Fitting a nanobody to a tyrosine-rich site on a phage tail protein

A surface rich in tyrosine poses a double problem, because each side chain offers both a flat ring to cover and a hydroxyl that needs water or another hydrogen-bond partner. The site studied here, on a phage tail protein from Enterobacteriaceae, mixed such rings with leucines, asparagines and an arginine. All structures and binding changes described were computed predictions, not laboratory measurements.

Target, possibly one domain of the protein: MSYFYSPSRNAFYNSELKSDYYDALDAWPDDCIEVSDAVYQEFYLGYREGYKMVAGTDNQPSWEERPPLTHEEQVEQAEMMKQMRINEANNLINEKQWPSKLQLGRLNEMETTRFNAMLDYLELLENINVSDAPDIVWPLSPEV

Starting nanobody: EVQLVESGGGLVQAGGSLRLSCVASGIRIGNAFLAWYRQPPGNERDWVATIDVDTTYYADSVKGRFTVSRDNAKNTLYLQMNSLEPEDTATYYCWDVIAIIWGQGTLVTVSS

Numbering runs sequentially along each chain, not by an antibody scheme. Each mutant was made from the baseline, the best design up to that point, and compared with it. Substitutions were always in the binder.

1. G26S/F33A/V97L altered CDR1 and CDR3. Binder Gly26 had grazed target Tyr44 and Leu45, Phe33 had rested against target Tyr13, Tyr21, Tyr22 and Ala27, and Val97 against target Leu17, Tyr21 and Tyr22. In silico, affinity declined relative to the baseline, which was kept. Ser26 gained a backbone hydrogen bond to target Glu88, but Leu97 lost target Tyr22 and Ala33 had no lasting partner. Uncovering the tyrosines probably outweighed the new contacts.

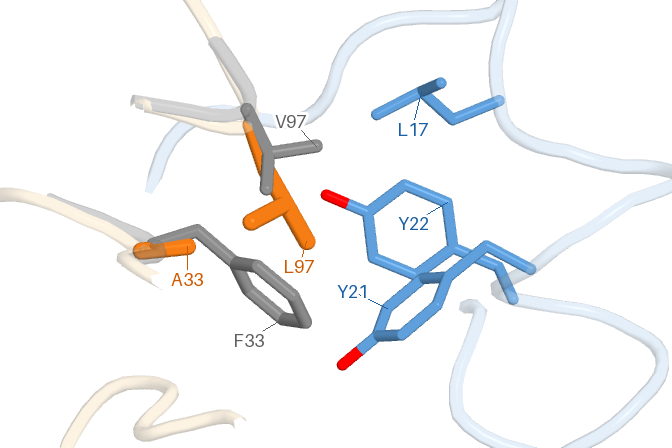
V97L and F33A near target Leu17, Tyr21 and Tyr22, with the old binder laid onto the new pose, old side chains gray, new ones orange and target residues blue. These views use one predicted model apiece and draw its polar contacts as dashes; the text counts only contacts that most of the models share.

2. F33M/I98F replaced the same Phe33 along with Ile98, which had touched target Tyr3, Phe12 and Tyr44 and made a backbone hydrogen bond to Asn14. Think of the pair as a predicted upgrade to binding; it became the baseline. Phe98 kept those contacts and added packing against target Tyr13, Asn14 and Tyr40, while Met33 still covered target Tyr21 and Tyr22. The ring may have filled its aromatic pocket better, though neither substitution was tested alone.

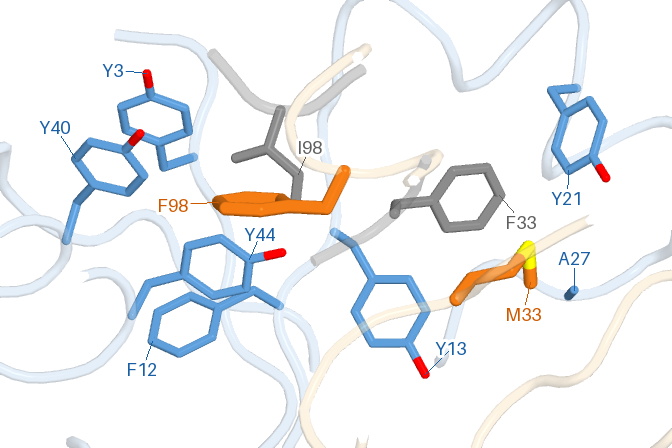
I98F and F33M among target Tyr3, Phe12, Tyr13, Tyr21, Tyr40 and Tyr44.

3. V97L/F98H changed neighbours in CDR3: Val97, which lay against target Tyr21 and Tyr22, and Phe98 in the pocket. The way I saw it, this was a large predicted loss for binding, and the baseline stood. The mutant could not be placed reliably on the target. Histidine's smaller, more polar ring may have suited the pocket poorly, but Leu97 could also have contributed.

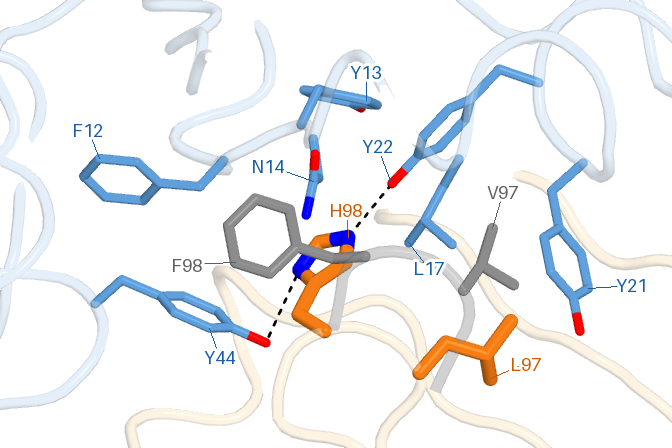
F98H and V97L with target Phe12, Tyr13, Asn14, Tyr21 and Tyr44.

4. N31L/V53A/F98Y involved all three loops. Binder Asn31 had hydrogen-bonded to the backbone of target Asn10 and Phe12 and touched Met53, Val53 had leaned on target Arg9, and Phe98 had occupied the pocket. By prediction, this was likely a major setback, and it was dropped. No trustworthy binding arrangement emerged. Leucine cannot make asparagine's side-chain hydrogen bond, and the added hydroxyl at position 98 may have lacked room or a partner.

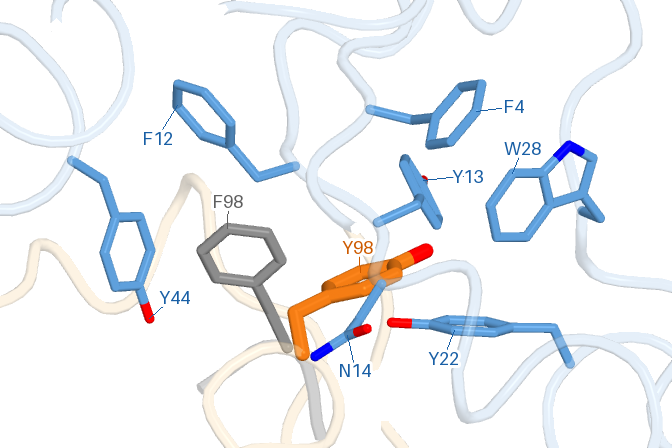
F98Y, laid onto the earlier design's pose, near target Phe4, Phe12, Tyr13, Trp28 and Tyr44.

5. R28K/A32G/F98L replaced Arg28, which hydrogen-bonded to the backbone of target Phe43 and Gly46, Ala32, which sat against target Tyr44, and the pocket residue Phe98. The short version: much worse predicted binding, and no new baseline. Lys28 held no steady contact, and Gly32 only brushed the surface. Leu98 kept the pocket's packing partners but lost the hydrogen bond to target Asn14. The weakened CDR1 grip was therefore a plausible cause.

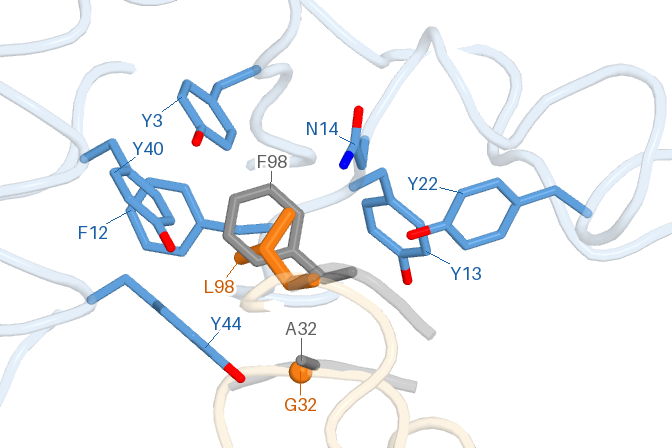
F98L and A32G beside target Tyr3, Phe12, Asn14, Tyr40 and Tyr44.

6. I27F/F98N/I100P changed Ile27, which touched target Tyr44, Phe98 in the pocket, and Ile100, which touched target Leu17. Computed affinity fell far below that of the baseline, which remained. The complex was too uncertain to yield contacts. Burying a small polar amide among aromatic rings was probably costly, and proline may have distorted CDR3.

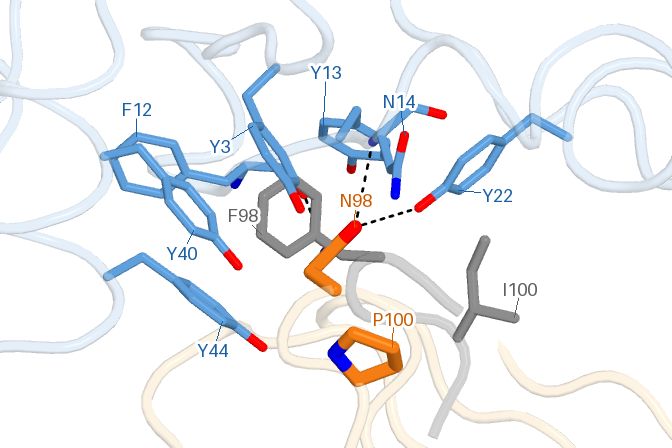
F98N and I100P with target Tyr3, Phe12, Tyr13, Tyr40 and Tyr44.

7. G26T/I100L gave a side chain to Gly26, at the fringe of target Tyr44 and Leu45, and exchanged Ile100, against target Leu17, for its isomer. Think of this as a modelled downgrade to binding; it was not kept. Both new residues retained the old contacts, while binder Asp52 lost a backbone hydrogen bond to target Arg9. The local contacts did not explain the decline.

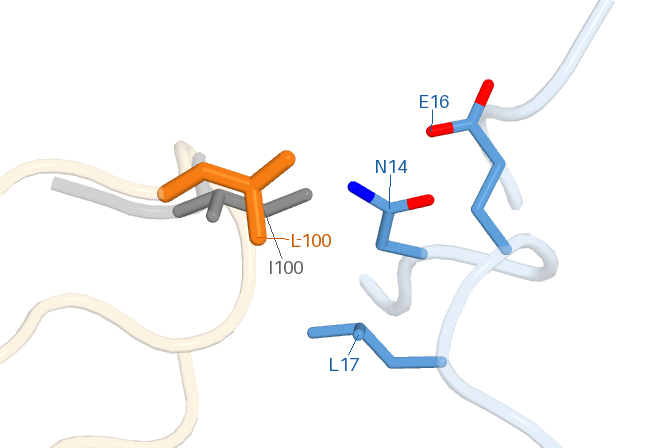
I100L near target Asn14, Glu16 and Leu17.

8. V53N/Y57L/W95F replaced Val53, beside target Arg9, Tyr57, against target Leu25, and Trp95, which covered target Leu17 and Tyr21. As I read the prediction, this was a heavy loss for binding, leaving the baseline unchanged. No dependable placement was found. Shrinking two aromatic side chains and making a valine polar probably removed useful hydrophobic surface, though the effects could not be separated.

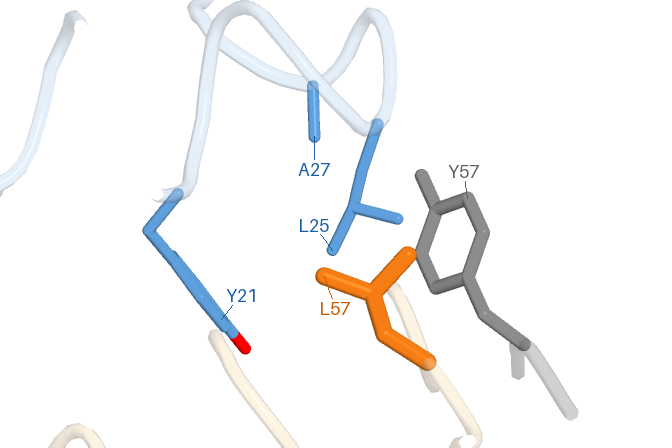
Y57L beside target Tyr21, Leu25 and Ala27.

9. D96Y/F98V changed Asp96, the hydrogen-bond partner of target Tyr44, together with Phe98 in the pocket. It was likely a severe setback for predicted binding and was discarded. The mutant's position on the target was unresolved. Tyrosine may have been too bulky to stand in for the carboxylate, and valine too short to fill the pocket.

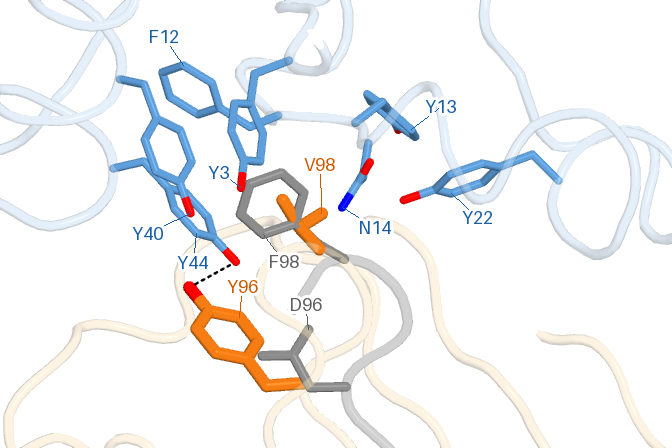
F98V and D96Y among target Tyr3, Phe12, Tyr13, Tyr40 and Tyr44.

10. D52G/V97P/F98L replaced Asp52, which had a salt bridge to target Arg9 and a hydrogen bond to Tyr13, along with Val97, against target Tyr21 and Tyr22, and Phe98 in the pocket. In short, better binding was predicted, and this mutant became the baseline. Gly52 had no stable contact, but Pro97 made a backbone hydrogen bond to target Asn14, and Leu98 kept the pocket contacts with a backbone hydrogen bond to target Tyr40. Binder Met33 now reached target Tyr13 and Ala27 and traded its packing against Tyr21 for a backbone hydrogen bond. Proline may have stiffened CDR3 in a shape that suited leucine. Because F98L also appeared in mutant 5, the accompanying substitutions evidently mattered.

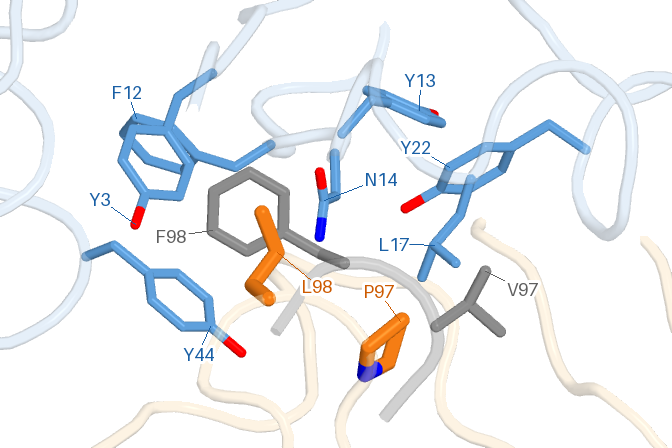
F98L and V97P with target Tyr3, Phe12, Asn14, Leu17 and Tyr44.

11. M33E/D96E put glutamate in place of Met33, among target Tyr13, Tyr21, Tyr22 and Ala27, and of Asp96, bonded to target Tyr44. Modelled affinity declined, so the baseline stayed. Glu96 preserved the old contacts. Glu33 hydrogen-bonded to target Tyr13 but let go of Tyr21, Tyr22 and Ala27, suggesting that a polar bond did not repay the lost nonpolar cover.

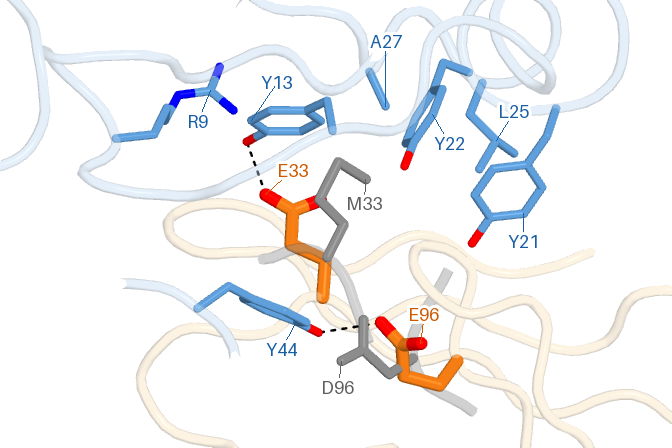
M33E and D96E near target Tyr13, Tyr21, Tyr22, Ala27 and Tyr44.

12. G26R/G30D/D54G changed Gly26, which skimmed target Tyr44 and Leu45, Gly30, which skimmed target Asn10, and Asp54, now salt-bridged to target Arg9. Think of it as a steep downgrade to expected binding; it was set aside. Arg26 and Asp30 remained marginal, and the salt bridge vanished. Binder Arg28 also lost its hydrogen bonds to the target backbone and lay near target Arg66. Lost polar anchors and charge repulsion could both have contributed.

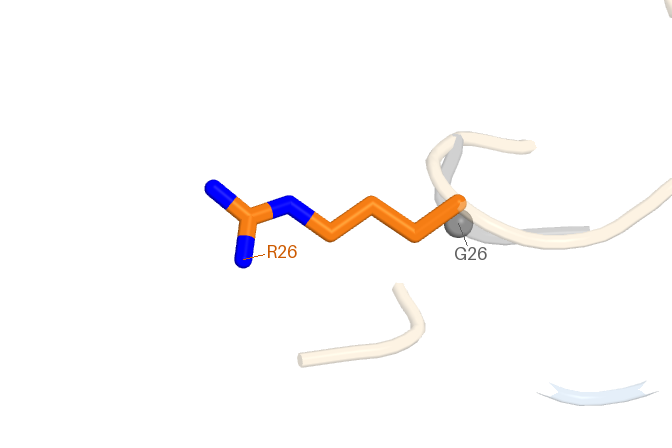
G26R, with no target residue close enough to be drawn.

13. A32W/M33E replaced Ala32, against target Tyr44, and Met33, on the target patch around Tyr13 and Tyr22. To my eye this was a large loss for predicted binding, and the baseline held. There was no credible complex to inspect. Tryptophan may have overfilled a space suited to a methyl group, adding to any cost of a charge at position 33.

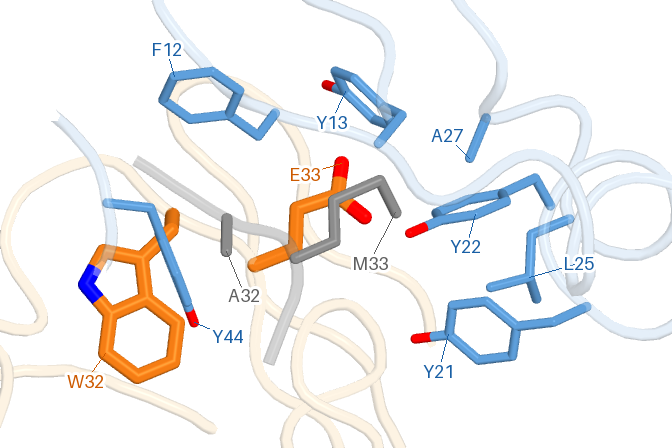
M33E and A32W among target Phe12, Tyr13, Tyr21, Tyr22 and Tyr44.

14. Y57I/L98D/A99W altered Tyr57, against target Leu25 and Ala27, Leu98 in the pocket, and Ala99, which lightly touched target Tyr40 and Tyr44. This was likely a major setback, by the computation, and was not carried forward. The binding geometry was undetermined. Placing a carboxylate in the aromatic pocket was the most obvious suspect, since removing water from a charge is expensive, but it was not tested alone.

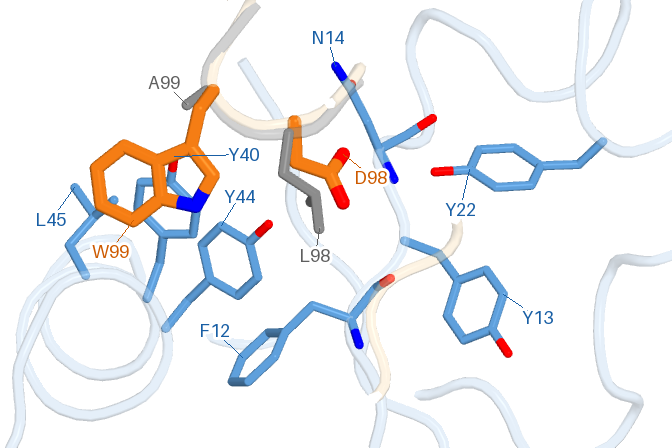
L98D and A99W, laid onto the earlier design's pose, near target Phe12, Tyr13, Tyr40 and Tyr44.

15. A32N/Y57I/W95V changed Ala32, next to target Tyr44, Tyr57, over target Leu25 and Ala27, and Trp95, over target Leu17 and Tyr21. The short version: far worse binding was expected, and the baseline was retained. The mutant found no convincing position. As in mutant 8, shrinking both aromatics may have stripped away packing, and Asn32 may have crowded its site.

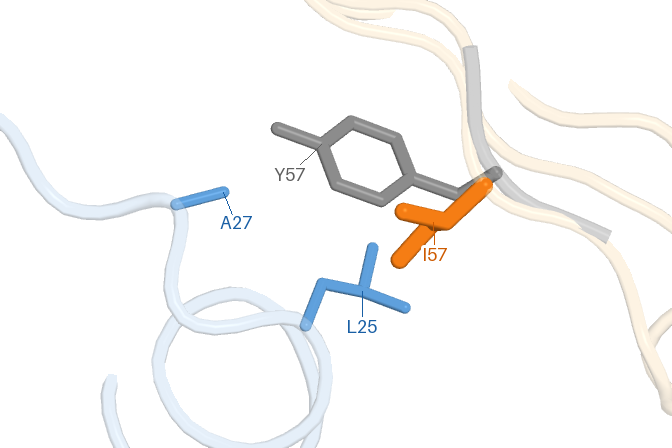
Y57I, laid onto the earlier design's pose, beside target Leu25 and Ala27.

16. D96Y/P97S replaced Asp96, bonded to target Tyr44, and Pro97, which touched target Tyr21 and made a backbone hydrogen bond to Asn14. In silico, affinity dropped sharply relative to the baseline, which was kept. New contacts could not be assigned with confidence. Serine may have loosened the loop, and D96Y, shared with mutant 9, may have disrupted the bond to target Tyr44.

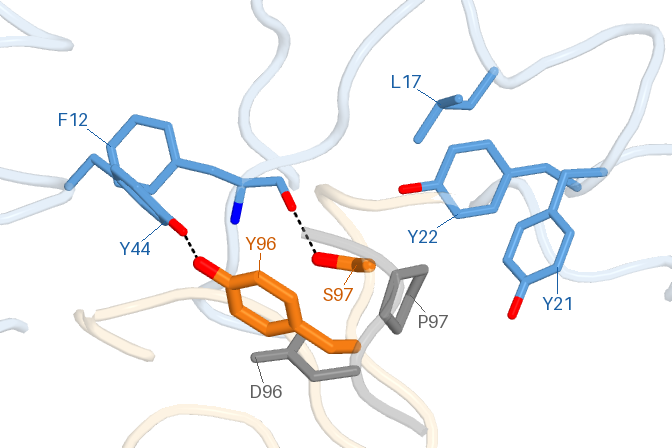
P97S and D96Y with target Phe12, Leu17, Tyr21, Tyr22 and Tyr44.

The best design was mutant 10, which differed from the start by F33M/D52G/V97P/I98L. It was predicted to bind better than the starting nanobody, with moderate confidence in its modelled interface.

Final nanobody: EVQLVESGGGLVQAGGSLRLSCVASGIRIGNAMLAWYRQPPGNERDWVATIGVDTTYYADSVKGRFTVSRDNAKNTLYLQMNSLEPEDTATYYCWDPLAIIWGQGTLVTVSS

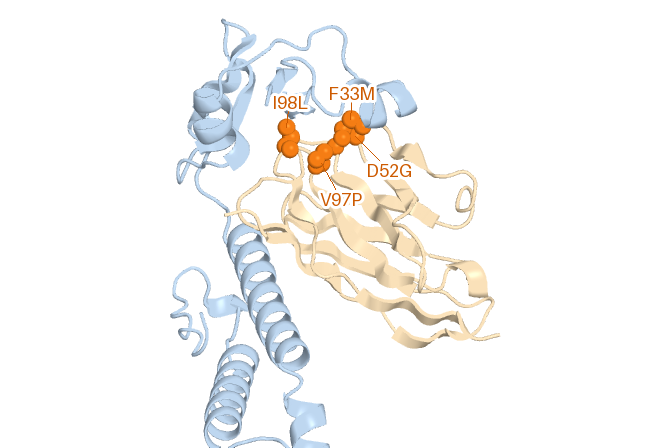
The whole final complex, with the target pale blue, the binder pale orange and the side chains that differ from the start as orange spheres.

Because substitutions always came in groups, the preferences at single positions remained inferences. The predictions favored a hydrophobic side chain at binder position 98, in the pocket lined by target Tyr3, Phe12, Tyr13, Tyr40 and Tyr44: phenylalanine, or leucine in the company of Pro97 and Gly52. They also favored nonpolar cover from binder Met33, Tyr57 and Trp95 over the target surface around Leu17, Tyr21, Tyr22 and Leu25, with a small binder Ala32 against target Tyr44.

Around that packing, the favored designs kept polar anchors: binder Arg28 to the backbone of target Phe43 and Gly46, binder Asn31 to the backbone of target Asn10, binder Asp96 to target Tyr44, and a CDR2 aspartate to target Arg9. The predictions disfavored combinations that broke these anchors, put a polar or undersized residue at position 98, placed alanine or glutamate at 33, enlarged 32, or shrank the aromatics at 57 and 95.